Ranking minibinder variants against a bacterial Hsp90 activator homologue

The target is the bacterial Activator of Hsp90 ATPase homologue 1/2-like C-terminal domain-containing protein.

Target sequence: MKETHFSIHIHASRERVWKILWDDETFRDWADLIDEGTYMKGLLQEGQTVEFISSVNGYGVTSLVEKLRPHEYISFRHSTDTKETGQQEREQEWTGGRESYTLTEENGGTLLVIKTDIPKEQEETFAVRLPQALERIKELAEEE

Starting binder sequence: QEYYFMFYPLYKLFRAALELMMEEARKAGEGDEEAVRKRIKRRLSKMTYSELYALVEELERRRQ

Structure prediction before any mutation:
């Protein structure tokens, strides 16, 4: 695992950017550019879990919302597979990667910084796809 | 070691396809494994979840 940083300046408020990030319809939109058909199941609450699931076959991961400051910061600790049809759940152990989204005010807009642990074998994939997703987040947030 | 992140479903298919394609390359006598692996990773890095899913199913079928 290697922690990788991505950032973009967005001409919109932190509240608007936060909405684009986590509302179901817009999450699906920008996440699709990284991994087709990804959606989130559950509510973002500190100390609770959510699932990130492929709509193609229902496979995904369970993630702990480790820290949450609305409109400012969220961090996930990823763990255990979500159940696929026929797949048994694994023991709950938070051994997976970390991922965080930081929003700060910058020059009348928002600086979004994403920090994520990326598998070495997929570094090239995400080096292309994460910037594309960030541009999509910017487009959606700036549409008003 | 199992290793999870938000887009782990894509990674799981990517790894499965990579290992299956490396197996085929070995059977075909391709000798430079590092170069073959790099070429395959570049090809797979451009595929969607649906494309990887279909590829893995086909490769598994051919292996059996």
């Amino acid at each position: 695992m290697k922690e990788t940083h991505f950032s973009i300046h967005i001409h919109a408020s932190r509240e608007r950017v936060w909405k684009i990030l986590w509302d179901d319809e817009t999450f699906r939109d920008w996440a699709d550019l990284i991994d087709e058909g990804t959606y989130m199941k559950g509510l973002l609450q500190e100390g609770q879990t959510v699932e990130f699931i492929s709509s193609v076959n229902g496979y995904g991961v369970t993630s702990l919302v480790e820290k949450l400051r609305p409109h400012e910061y969220i961090s996930f600790r990823h763990s255990t597979d979500t159940k696929e049809t026929g797949q048994q759940e694994r023991e709950q152990e938070w051994t997976g990667g970390r991922e965080s989204y930081t929003l700060t005010e910058e020059n009348g807009g928002t600086l979004l910084v994403i920090k994520t642990d990326i598998p070495k074998e997929q570094e090239e994939t995400f080096a292309v796809r994460l910037p594309q997703a960030l541009e999509r987040i910017k487009e959606l947030a700036e549409e008003e | 070691q199992e290793y999870y992140f938000m887009f782990y479903p894509l990674y799981k298919l990517f790894r499965a396809a990579l290992e299956l394609m490396m197996e085929e390359a070995r059977k075909a006598g391709e000798g430079d494994e590092e170069a073959v692996r790099k070429r395959i990773k570049r090809r797979l890095s451009k595929m969607t979840y649906s494309e990887l899913y279909a590829l893995v199913e086909e490769l598994e079928r051919r292996r059996q």

Every structure and outcome here comes from computational prediction, not from measurement.

What does Y3V, in the binder's opening loop, do?

Result: The variant ranks about the same, so the starting design stays. Tyrosine and valine both lie against target M1, which suggests that this contact does not need an aromatic ring.

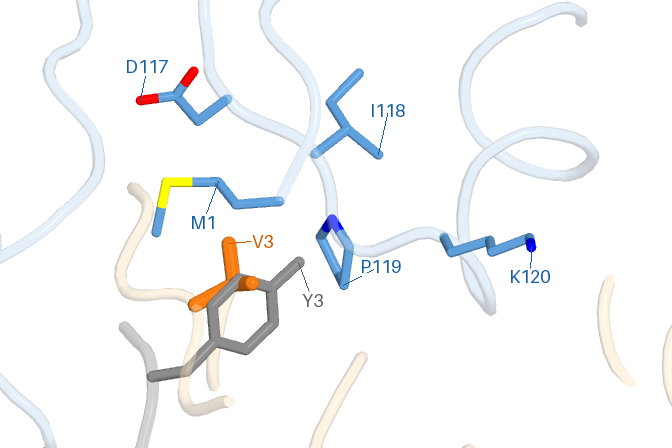
Y3V near target M1 and D117 to K120, with the old side chain gray, the new one orange and target residues blue. Dashes in these pictures mark polar contacts in a single prediction; a bond that most other predictions lack is treated as absent in the text.

How does F14W, in the binder's first helix, fare?

Result: It ranks better and becomes the best design so far. Phenylalanine touches target E121 and Q122, while the larger tryptophan keeps only E121. Binder K41 gains a salt bridge to target E121, but that also appears with Y3V to no benefit, so the contacts leave the gain unexplained.

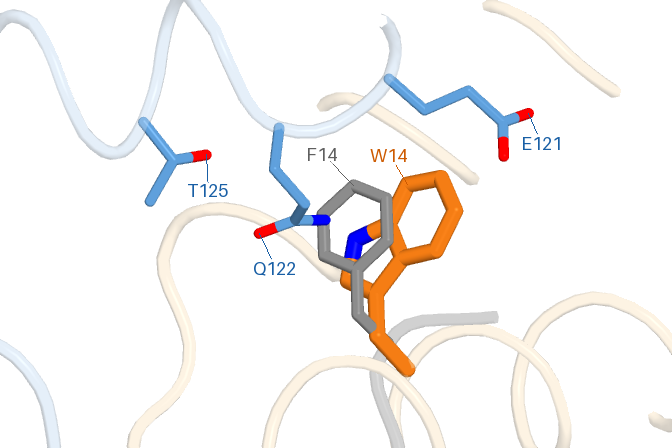
F14W beside target E121, Q122 and T125.

What happens with L10K in the same helix?

Result: This variant ranks far worse, and leucine stays. Binder L10 rests against target D35. Lysine might seem a natural partner for that acid, but the variant cannot be placed reliably on the target, so the cause is uncertain.

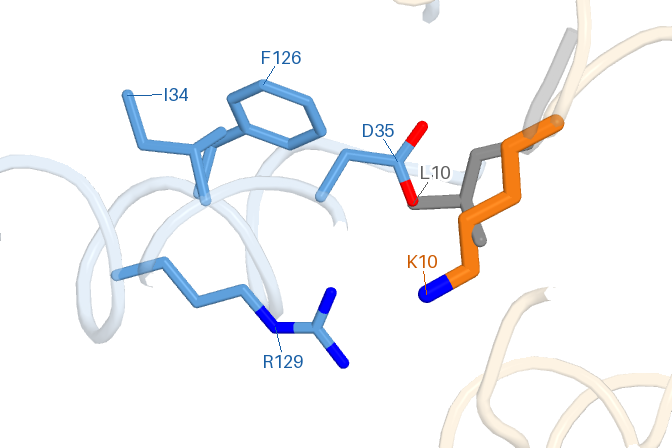
L10K with target I34, D35, F126 and R129.

What follows from F5N in the opening loop?

Result: The design ranks better, and N5 is carried forward. Phenylalanine lies against target P119 and F126. Asparagine keeps the F126 contact and hydrogen-bonds to the backbone of target D117, which a phenyl ring cannot do. That bond may help, as may the accompanying rearrangement: binder Y3 moves from target M1 to H78, S79 and T80, while binder Y4 leaves target V61 and H78.

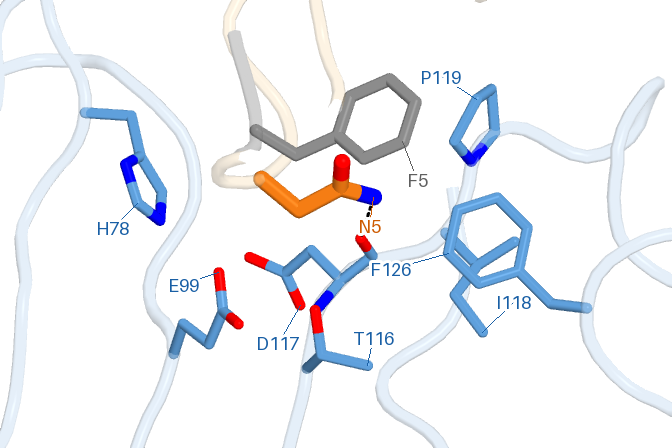
F5N among target residues including D117, P119 and F126.

How does Y49S, at the start of the third helix, compare?

Result: It ranks better and is kept. Tyrosine spreads across target D35, E36, S54, V56 and N57, with hydrogen bonds to E36 and N57. Serine retains the V56 contact and hydrogen-bonds to D35. Binder P9 now reaches target S54, and binder Y53 reaches target V56, so the smaller side chain may let other residues settle closer.

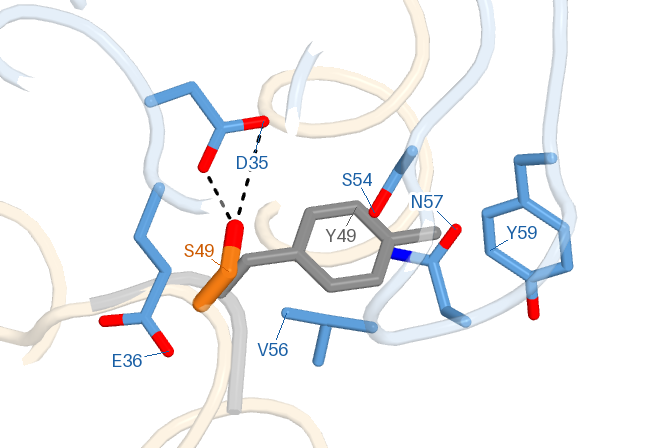
Y49S with target D35, E36, S54, V56, N57 and Y59.

What if W14F returns phenylalanine to the first helix?

Result: The ranking hardly moves, and W14 stays. Phenylalanine touches target Q122 as well as E121, and binder R42 gains a salt bridge to target E124, but binder Y8 loses its hold on target D81. These changes may offset each other.

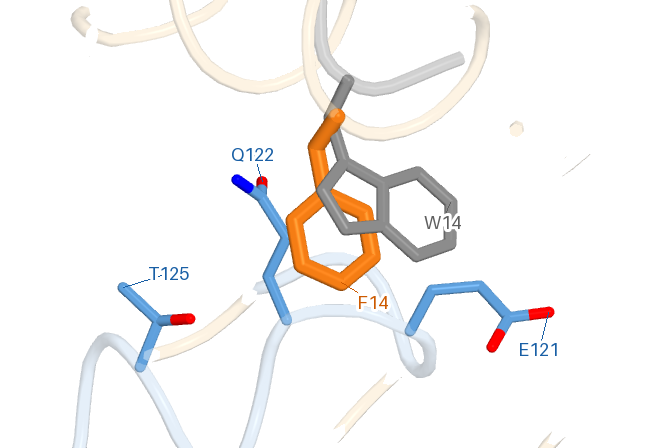
W14F beside target E121, Q122 and T125.

What is the effect of K41F in the second helix?

Result: It ranks about level with the best design so far and is not kept. Lysine only grazes target E121, whereas phenylalanine lies against it. Trading a positive charge for this fuller contact brings no evident advantage.

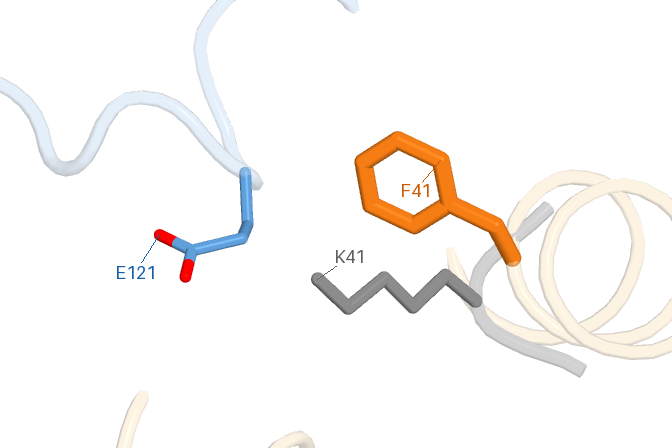
K41F next to target E121.

How does the opening loop respond to M6F?

Result: The variant ranks worse, so methionine remains. Binder M6 sits among target W22, F27, F52, E99 and Y101, with a backbone hydrogen bond to E99. Phenylalanine keeps all of these and adds target F76 and H78. More contact need not mean a better fit: a flexible chain may suit this largely aromatic pocket better than a rigid ring.

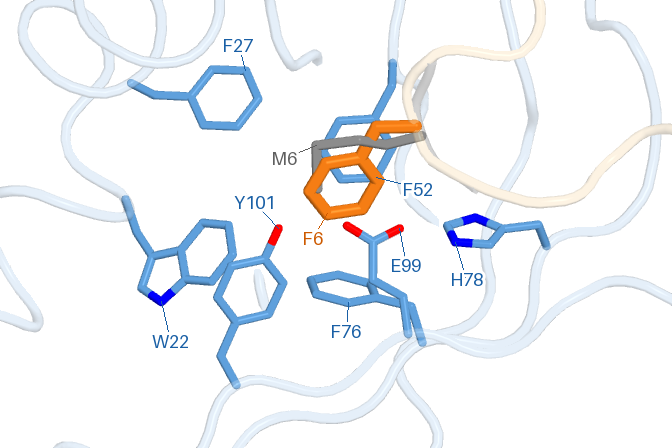
M6F among target W22, F27, F52, F76, H78, E99 and Y101.

What do F7W in the opening loop and K12I in the first helix do together?

Result: The pair ranks worse, and neither is kept. Like phenylalanine, tryptophan touches target A31, I34, T38 and F126, but it exchanges D35 for W30. Isoleucine keeps lysine's contact with target Y59 but cannot form its salt bridge to target D81, and binder Y8 loses its hydrogen bond to that acid too. Either mutation, or both, could be responsible.

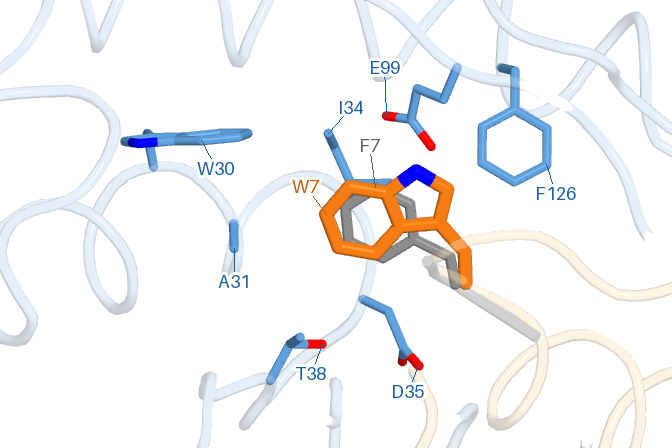
F7W among target residues including W30, A31, I34, D35, T38 and F126.

Where does P9Y, early in the first helix, rank?

Result: It ranks far worse, and proline is retained. Proline fits against target S54, Y59 and G60. Tyrosine keeps Y59 and hydrogen-bonds to target N57, but leaves S54 and G60. Binder M6 also loses target W22, and binder Y8 loses target D81, suggesting that the bulky ring unsettles its neighbours.

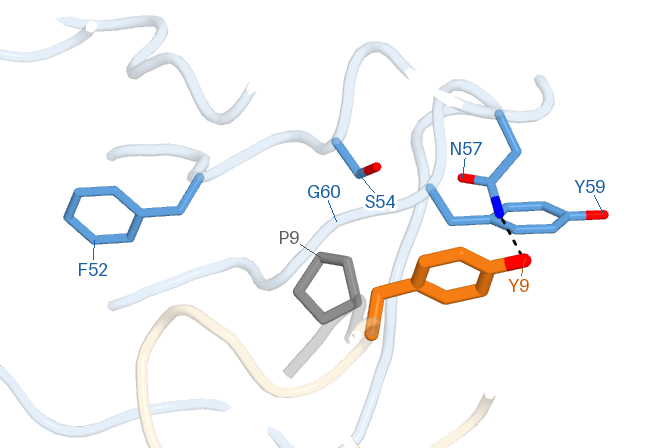
P9Y with target F52, S54, N57, Y59 and G60.

What comes of F7M in the opening loop?

Result: The design ranks far worse, so F7 stays. The binder shifts, and methionine leaves phenylalanine's site around target A31, I34 and F126 for the pocket of target F27, F52 and Y101, previously filled by binder M6. Binder Y3 loses its backbone hydrogen bond to target G97. The phenyl ring may help hold the loop in register.

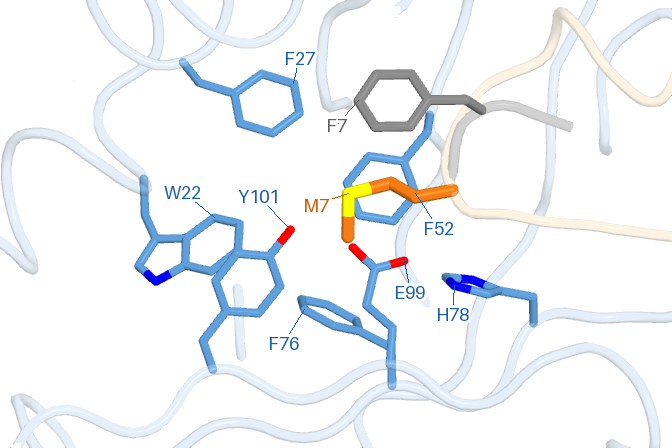
F7M among target W22, F27, F52, F76, H78, E99 and Y101.

What about K46N, at the end of the second helix?

Result: The rank is essentially unchanged, and lysine remains. It only brushes target R129, and asparagine has no stable contact with the target, which is consistent with a peripheral position.

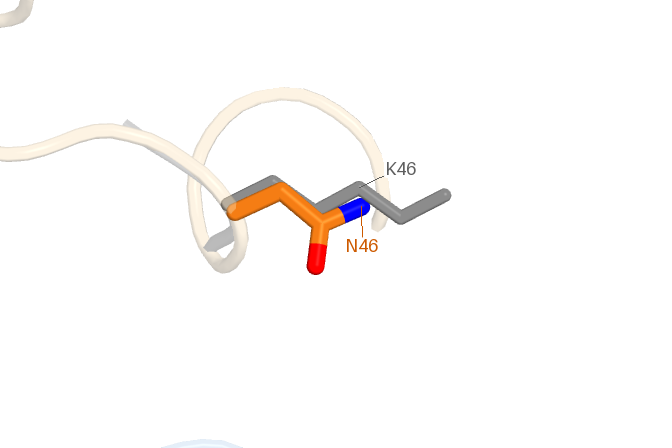
K46N, with no target residue close enough to be drawn.

How do Q1S, at the binder's N terminus, and L13D, in the first helix, fare together?

Result: Together they rank far worse, and both are dropped. Beforehand, binder Q1 touches target G96 and binder L13 just reaches target N57. The variant has no dependable predicted placement. Aspartate may weaken the helix or be costly to bury, but the effects of the mutations cannot be separated.

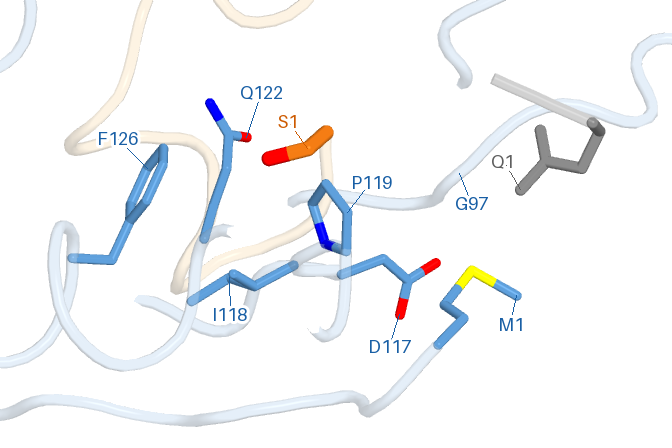
Q1S, with the variant overlaid on the earlier design's pose, near target residues including M1, G97 and D117.

What happens when W14F in the first helix is paired with K41I in the second?

Result: This combination ranks better and becomes the best design so far. Binder F14 adds target Q122 to the E121 contact, and binder I41 rests against target E121, which lysine scarcely reaches. Binder R37 also gains a salt bridge to that glutamate. Since W14F alone makes little difference, isoleucine seems to contribute, though it may need F14 alongside. Contact with E121 cannot be the whole explanation, because K41F makes it too.

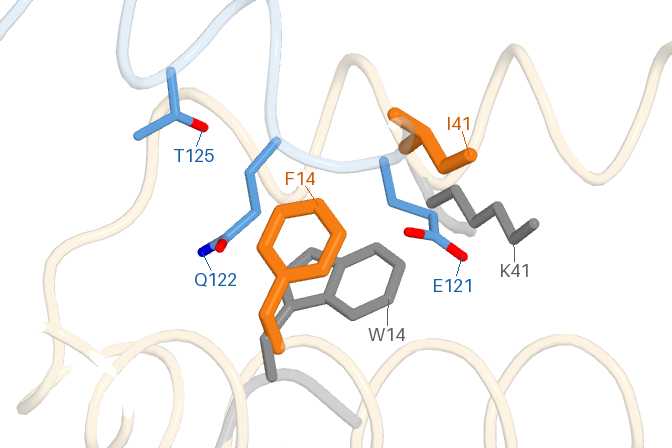
W14F and K41I beside target E121, Q122 and T125.

What does Y8F, at the start of the first helix, change?

Result: It ranks far worse, and tyrosine stays. Binder Y8 lies against target G60, V61 and D81 and hydrogen-bonds to D81. Without the hydroxyl, the ring moves to target A31, I34, D35 and T38, previously the site of binder F7. The hydroxyl may help determine which ring goes where.

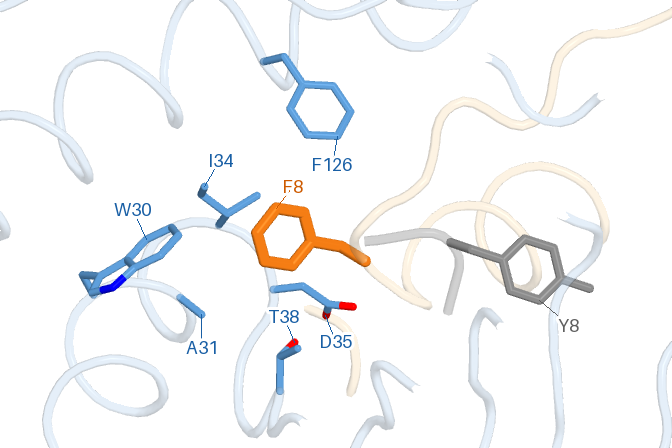
Y8F, with the old binder overlaid on the new pose, near target residues including A31, I34, D35 and T38.

How does F7Y in the opening loop compare?

Result: The variant ranks far worse and is set aside. Phenylalanine sits among target A31, I34, D35, T38 and F126, whereas tyrosine yields no trustworthy model of the complex. A hydroxyl may be poorly accommodated in this mostly nonpolar site, though there are no new contacts to confirm that.

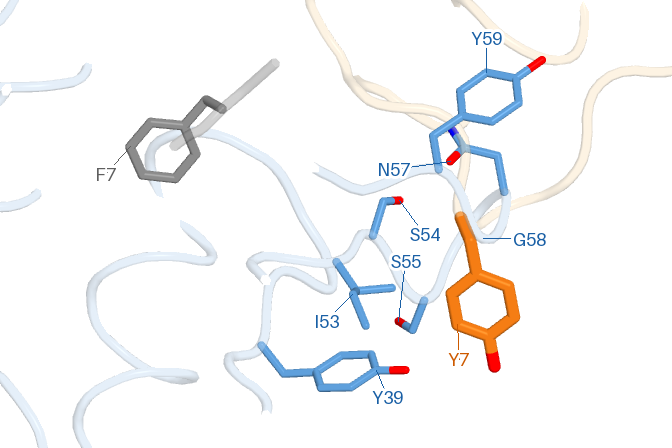
F7Y, with the variant overlaid on the earlier design's pose, near target residues including Y39, S54, N57 and Y59.

The best design overall carries F5N, K41I and Y49S, with position 14 back at phenylalanine. It ranks far better than the start, and its interface is predicted with confidence.

Final binder sequence: QEYYNMFYPLYKLFRAALELMMEEARKAGEGDEEAVRKRIIRRLSKMTSSELYALVEELERRRQ

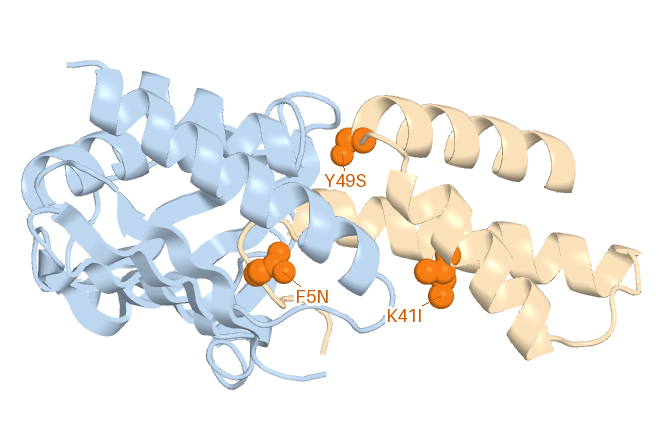
The whole final complex, with the target pale blue, the binder pale orange and side chains that differ from the start as orange spheres.

The predictions favor an interface built on the binder's opening loop and first helix: flexible M6 in the target's aromatic pocket, phenylalanine at 7 against target I34 and F126, tyrosine at 8 bonded to target D81, compact P9 against target Y59 and G60, and leucine over lysine at 10. They also favor small polar side chains at 5 and 49, bonding to the target's D117 backbone and D35 respectively, and I41 together with F14 beside target E121. Binder positions 3 and 46 tolerate the mutations tried.

The predictions argue against rings at binder positions 6 and 9, methionine or tyrosine at 7, and removing the hydroxyl at 8. F7W with K12I and Q1S with L13D are also disfavored, although that evidence applies only to the pairs.